User: My target is the MATH domain of rat meprin A subunit alpha: GVWTIRNISQVLENTVKGDRLVSPRFYNSEGYGFGVTLYPNGRITSNSGYLGLAFHLYSGDNDVILEWPVENRQAIMTILDQEPDARNRMSLSLMFTTSKYQTSSAINGSVIWDRPTKVGVYDKDCDCFRSIDWGWGQAISHQMLMRRNFLKDDTLIIFVDF

My starting minibinder is: MTDEETYEEAVKRRKAFKKFAKEVIKANPGAKEEVEDLVDMVNEAVDQAEDIYYDLADSGDFGISKSERLANMLYWVEKAEAHLNRIMEQA

Here is the predicted structure of the unmutated complex.
Amino acid sequence: GVWTIRNISQVLENTVKGDRLVSPRFYNSEGYGFGVTLYPNGRITSNSGYLGLAFHLYSGDNDVILEWPVENRQAIMTILDQEPDARNRMSLSLMFTTSKYQTSSAINGSVIWDRPTKVGVYDKDCDCFRSIDWGWGQAISHQMLMRRNFLKDDTLIIFVDF
Amino acid sequence: MTDEETYEEAVKRRKAFKKFAKEVIKANPGAKEEVEDLVDMVNEAVDQAEDIYYDLADSGDFGISKSERLANMLYWVEKAEAHLNRIMEQA
């Protein structure tokens, strides 16, 4: 999926630590719902001066026919360096692989990647369920974000593939 | 690779990267600014790897394993190396 965030300078100026933006729900070719969370000014104090970027599952219409928990699927989140020639891009790609051994005490030790209707929380903005976030509190520093063409035309572009 | 091996590899590659970057600038002075940006990105990646390896990074990374975090920093170094080689080939 592609998430385009316009007016990113205003987003950075008007948000504080802990504030977040949540992407639309995307679907992969298998039918899993997913998205990403952006923390423009980091989630916690130690993340100061960084973007935070995390992945989550969304509940979706295909969940009854899908395999759960999600096992051995790679998630890739990319902060795009908007150079016209892909070969010259220094985009940041952050990757992990889902595992049934990835659990969280926040859901009583349950597997994070089980059905979001079972282990997630309701999100009224999408009228759907969302898993807890899994990702990086320090994805890219603000200093590095201002270099090259990450913020071309005051726009941040995030790819997420699953 | 162990976490130690991944971190040590990143440090080793940064040293070699900076040495090669000087050669690329000599061969292609017009690329100086682009090469310096790559050096800055490599320095950032290895600095983050150091923080991860020595447990100086906060647990605010949402449960991503130490090994996965280190591997991503080494991958960023590898991308910078590929870019630097392309600049040198164009010289």

Where do they meet?

Model: The binder's second and third helices cover a nonpolar patch around target Met90, Leu92 and Met144, bordered by Arg87, Arg147 and Arg148. The loop between those helices lies along target Trp134, Gly135 and Trp136. All structures and outcomes here are model predictions, not experimental results.

User: With the start as the current lead, what does M41F in helix 2 do?

Model: It is predicted to leave binding about the same. Phenylalanine keeps methionine's contacts with target Met90 and Met144 but trades Arg148 and Phe150 for Leu92, apparently an even exchange. Met41 stays.

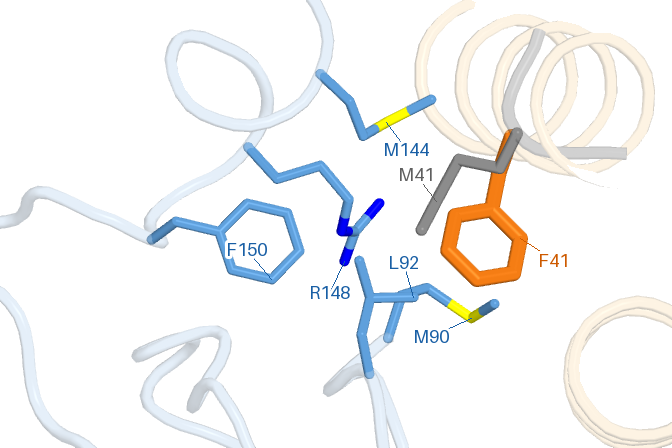
M41F near target Met90, Leu92 and Met144, with the old side chain gray, the new one orange and target residues blue. Throughout, dashed lines are the polar contacts of just the one model drawn; the discussion ignores those that don't recur across predictions.

User: And Q48L, further along that helix?

Model: This is expected to neither help nor hurt. Glutamine only grazes target Tyr50 and Gln138. Leucine rests against Gln138, a polar partner that probably offers it little, and is not kept.

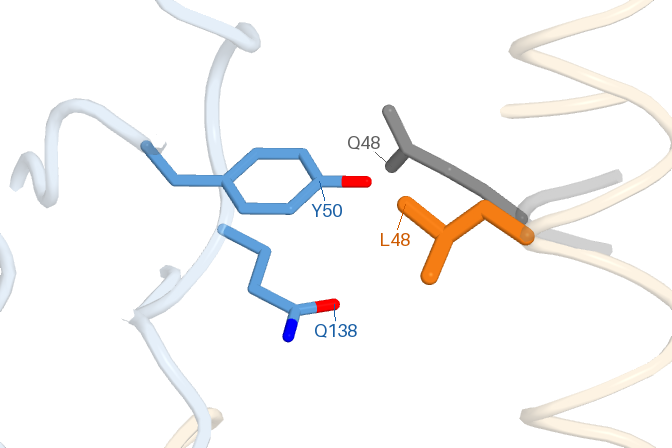
Q48L beside target Tyr50 and Gln138.

User: What if Q48L comes with G63V in the loop?

Model: Predicted binding again holds level, so neither is adopted. Leu48 hardly engages, while Val63 adds packing against target Ile112 and Trp134. Binder Asp61 gains a salt bridge but loses its hydrogen bonds to the target backbone, possibly offsetting that packing.

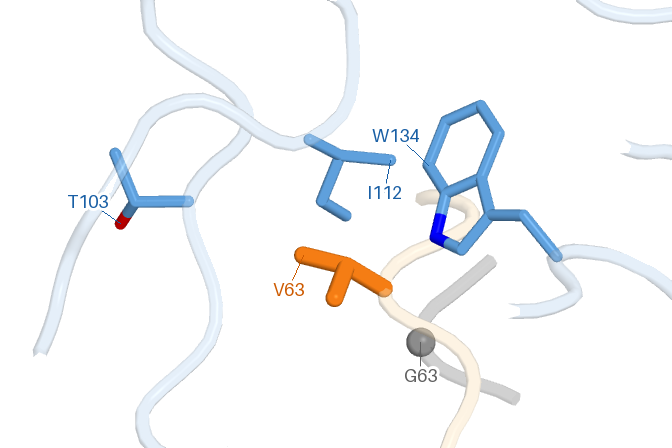
G63V with target Thr103, Ile112 and Trp134.

User: How about D61Y, G63V and I64M, all in the loop?

Model: Together they are predicted to destabilize the complex, and are dropped. In the current lead, Asp61 hydrogen-bonds to the backbone of target Gly137 and Gln138, and Ile64 nestles among target Phe96, Trp134 and Trp136. The variant cannot be placed reliably, so disruption of those contacts is only an inference.

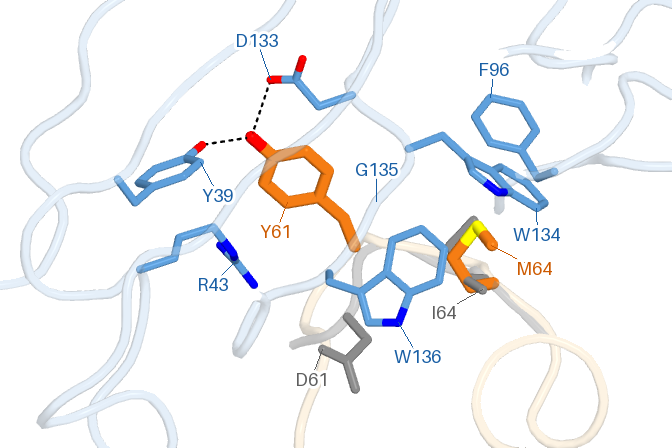
I64M and D61Y near target Arg43, Phe96, Trp134 and Trp136.

User: What about M41T with W76Y in helix 3?

Model: The pair is expected to hurt and is set aside. Binder Met41 and Trp76 between them cover target Met90, Leu92, Ile140 and Met144. Smaller, more polar side chains plausibly cover this greasy surface less well, though no dependable structure shows it.

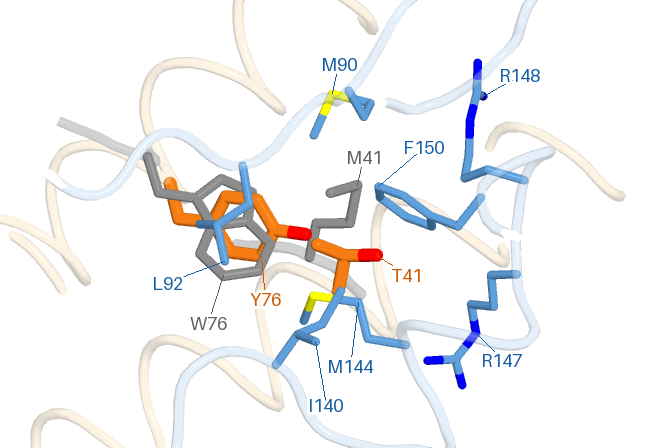
W76Y and M41T around target Met90, Leu92, Ile140 and Met144.

User: And Q48V with the loop replacement F62I?

Model: No real change in binding is predicted, and the current lead stands. Val48 merely brushes target Tyr50. Ile62 gives up the ring's contacts with target Ala54 and Asp133, but keeps Arg43, Trp134 and Gly135 and adds a backbone hydrogen bond to Gly135, which may compensate.

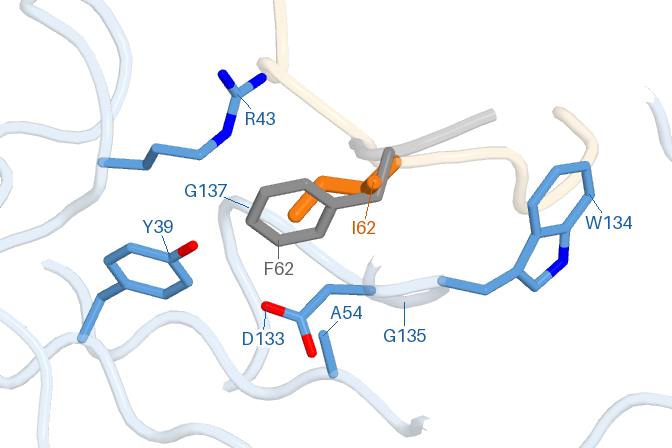
F62I among target Arg43, Ala54, Trp134 and Gly135.

User: What does G60K do in the loop?

Model: It is expected to make little difference and is not retained. Glycine skims target Arg43, Ile44, Asn47 and Gly137, and lysine finds no lasting partner.

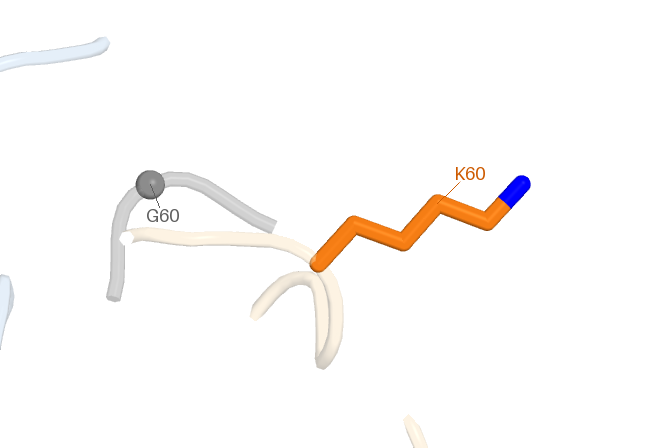
G60K with the old binder laid onto the new pose, and no target residue close enough to draw.

User: Suppose a step combines E44L in helix 2 with G60E and D61Y.

Model: That is predicted to impair binding, so it is discarded. It removes the side chains that hydrogen-bond to target Tyr50 and the Gly137 and Gln138 backbone. D61Y now appears in two unfavorable combinations, but it is never isolated, and this variant's placement is uncertain.

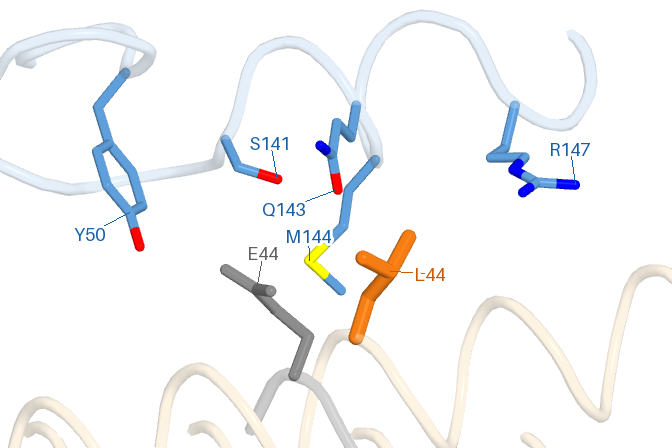
E44L near target Tyr50, Ser141 and Met144.

User: And F62L alone?

Model: The complex is predicted to be about as stable, so Phe62 remains. Leucine holds target Arg43 and Gly135, reaches Trp136 and forms the same backbone bond as isoleucine. An aromatic ring seems dispensable here.

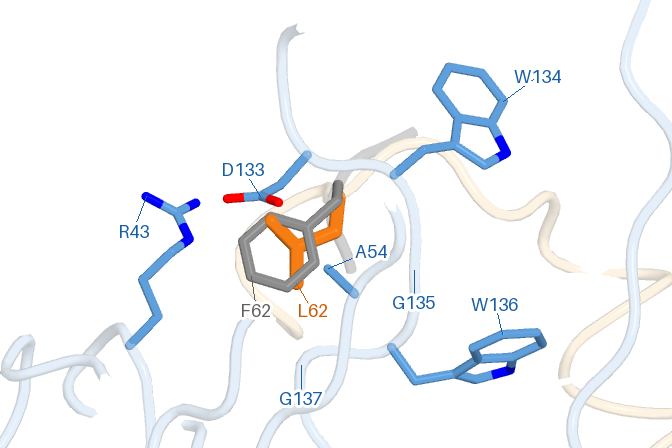
F62L beside target Arg43, Gly135 and Trp136.

User: What about E44Y?

Model: It is predicted to boost binding greatly, and becomes the current lead. Glutamate hydrogen-bonds to target Tyr50 and touches Met144. Tyrosine keeps Met144, lies against Ser141 and hydrogen-bonds to its backbone, while binder Gln48 takes over target Tyr50. A ring tipped with a hydroxyl probably suits this partly polar surface by supplying packing and a hydrogen bond together.

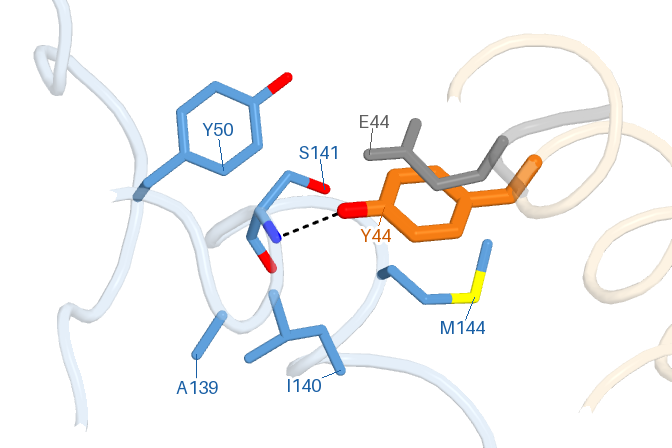
E44Y with target Tyr50, Ser141 and Met144.

User: From there, what do D40I and M41F in helix 2 do with A80F in helix 3?

Model: They are predicted to stabilize the complex, and all carry forward. Ile40 loses aspartate's salt bridge to target Arg147 but packs against that residue and Met144. Phe41 spans target Met90, Met144, Arg147, Arg148 and Phe150. Phe80 covers target Met90 and Leu92, where alanine scarcely reaches. Fuller burial of the patch is the likely reason, though no single replacement can claim it, and M41F alone is neutral in the starting design.

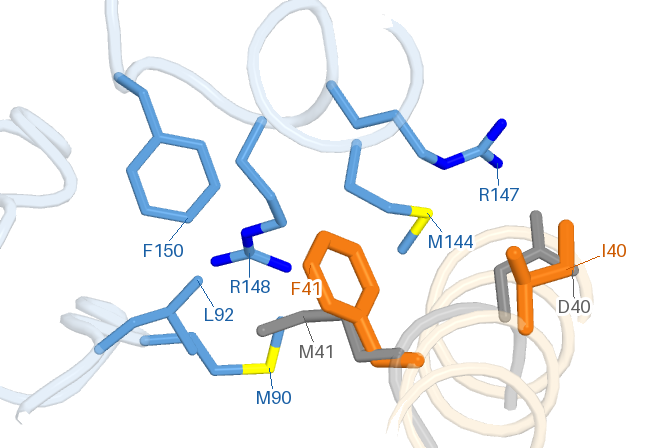
M41F and D40I against target Met90, Met144, Arg147 and Phe150.

User: And E34L in helix 2 with Q90E in helix 3?

Model: This step is expected to help, and both join the current lead. Glu34 only grazes target Arg148, whereas Leu34 settles onto target Asn88 and Met90. Binder Gln90 has no regular partner, but Glu90 forms a salt bridge with target Arg87. The packing, the charge pairing or both could be responsible.

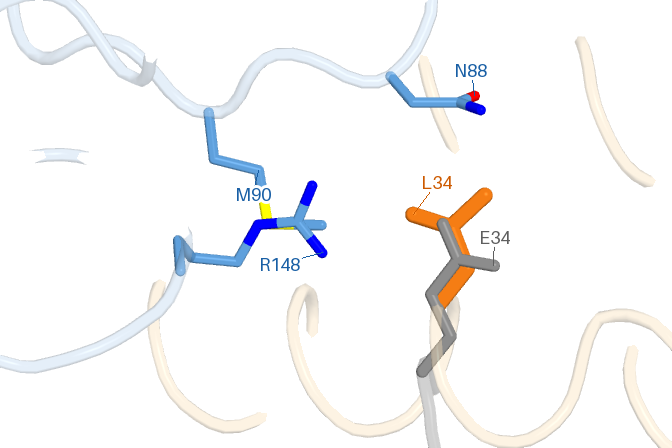
E34L near target Asn88, Met90 and Arg148.

User: How do D58N and F62T fare in the loop?

Model: They are predicted to diminish binding and are left behind. Asn58 adds hydrogen bonds to target Ser46, and Thr62 bonds to the target backbone from Gly135 to Gly137. However, phenylalanine's packing against target Tyr39, Arg43, Ala54 and Trp134 disappears. The new bonds, which compete with water, may not repay that loss.

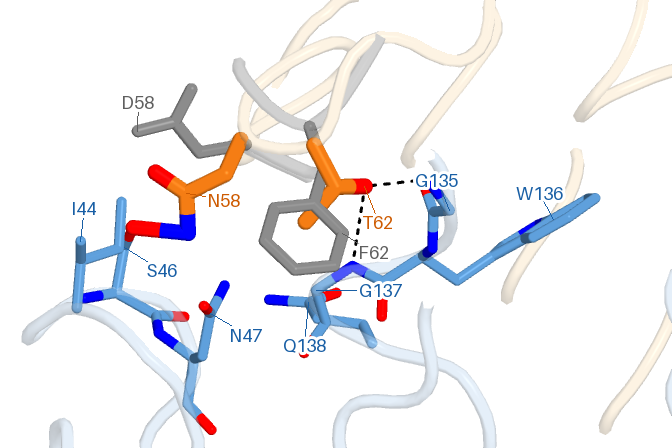
F62T and D58N with target Ser46, Gly135, Trp136 and Gly137.

User: What about K79L in helix 3?

Model: Expected binding is essentially unchanged. Neither side chain engages the target consistently, and Lys79 stays.

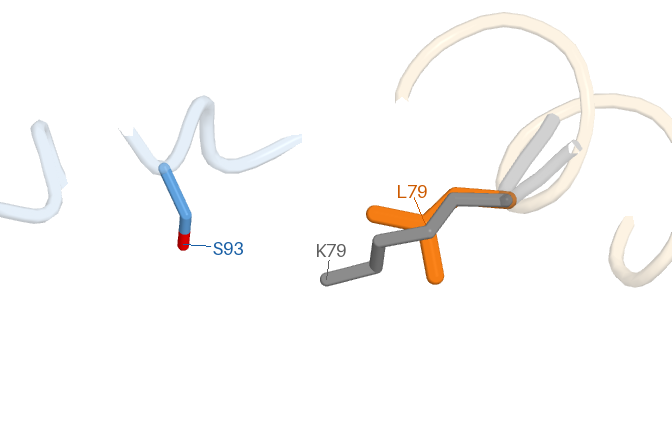
K79L near target Ser93.

User: And I40D with F80R?

Model: These are predicted to destabilize the complex severely, and are rejected. Both remove nonpolar side chains, Ile40 from target Met144 and Arg147, and Phe80 from target Met90 and Leu92. Burying charge there is probably costly, but without a trustworthy pose or separate variants the cause stays open.

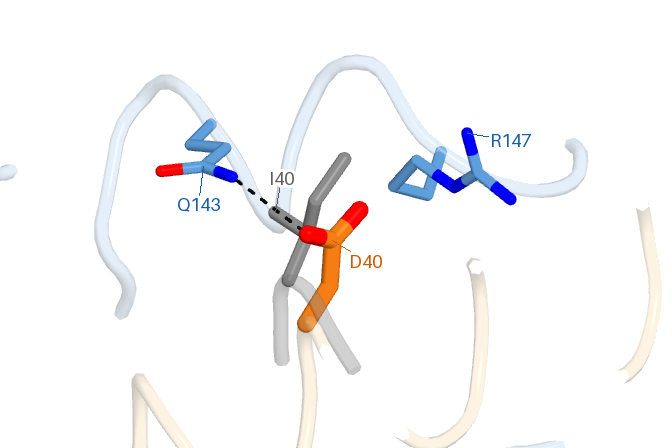
I40D near target Gln143 and Arg147, with the old binder laid onto the new pose.

User: What do D37E in helix 2 and Y75I in helix 3 do?

Model: They are predicted to neither improve nor impair binding, so the current lead stays. The longer acid shifts its salt bridge from target Arg148 to Arg147, while Ile75 loses most of tyrosine's contact with target Met95.

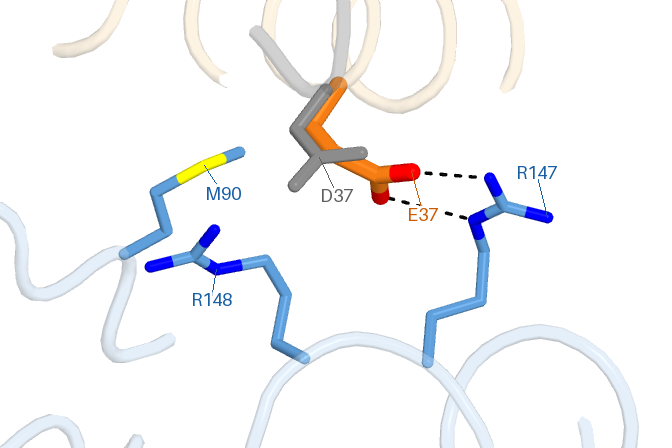
D37E beside target Met90, Arg147 and Arg148.

User: Which design is best overall?

Model: The one carrying E34L, D40I, M41F, E44Y, A80F and Q90E, which is predicted to bind far better than the start: MTDEETYEEAVKRRKAFKKFAKEVIKANPGAKELVEDLVIFVNYAVDQAEDIYYDLADSGDFGISKSERLANMLYWVEKFEAHLNRIMEEA

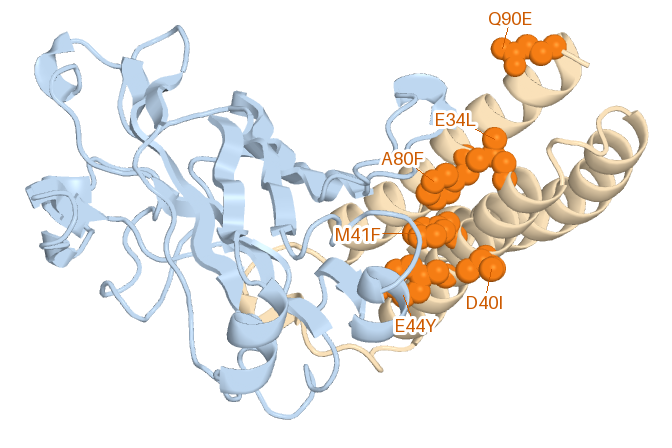
The whole final complex, with the target pale blue, the binder pale orange and side chains that differ from the start as orange spheres.

User: So what does this target want from a binder?

Model: The predictions favor broad nonpolar coverage of target Met90, Leu92 and Met144, supplied by binder Leu34, Leu38, Ile40, Phe41, Trp76 and Phe80. The clearest single preference is binder Tyr44, which packs and hydrogen-bonds at target Ser141. At the rim, acidic binder residues 37 and 90 pair with target arginines. In the binder's loop, Ile64 and a hydrophobic residue at 62 cover the target stretch from Trp134 to Trp136.

The predictions disfavor combinations that put charges at binder positions 40 and 80, shrink 41 and 76, make 62 small and polar, or place tyrosine at 61. The replacements tried at peripheral positions 48 and 79 bring no expected gain.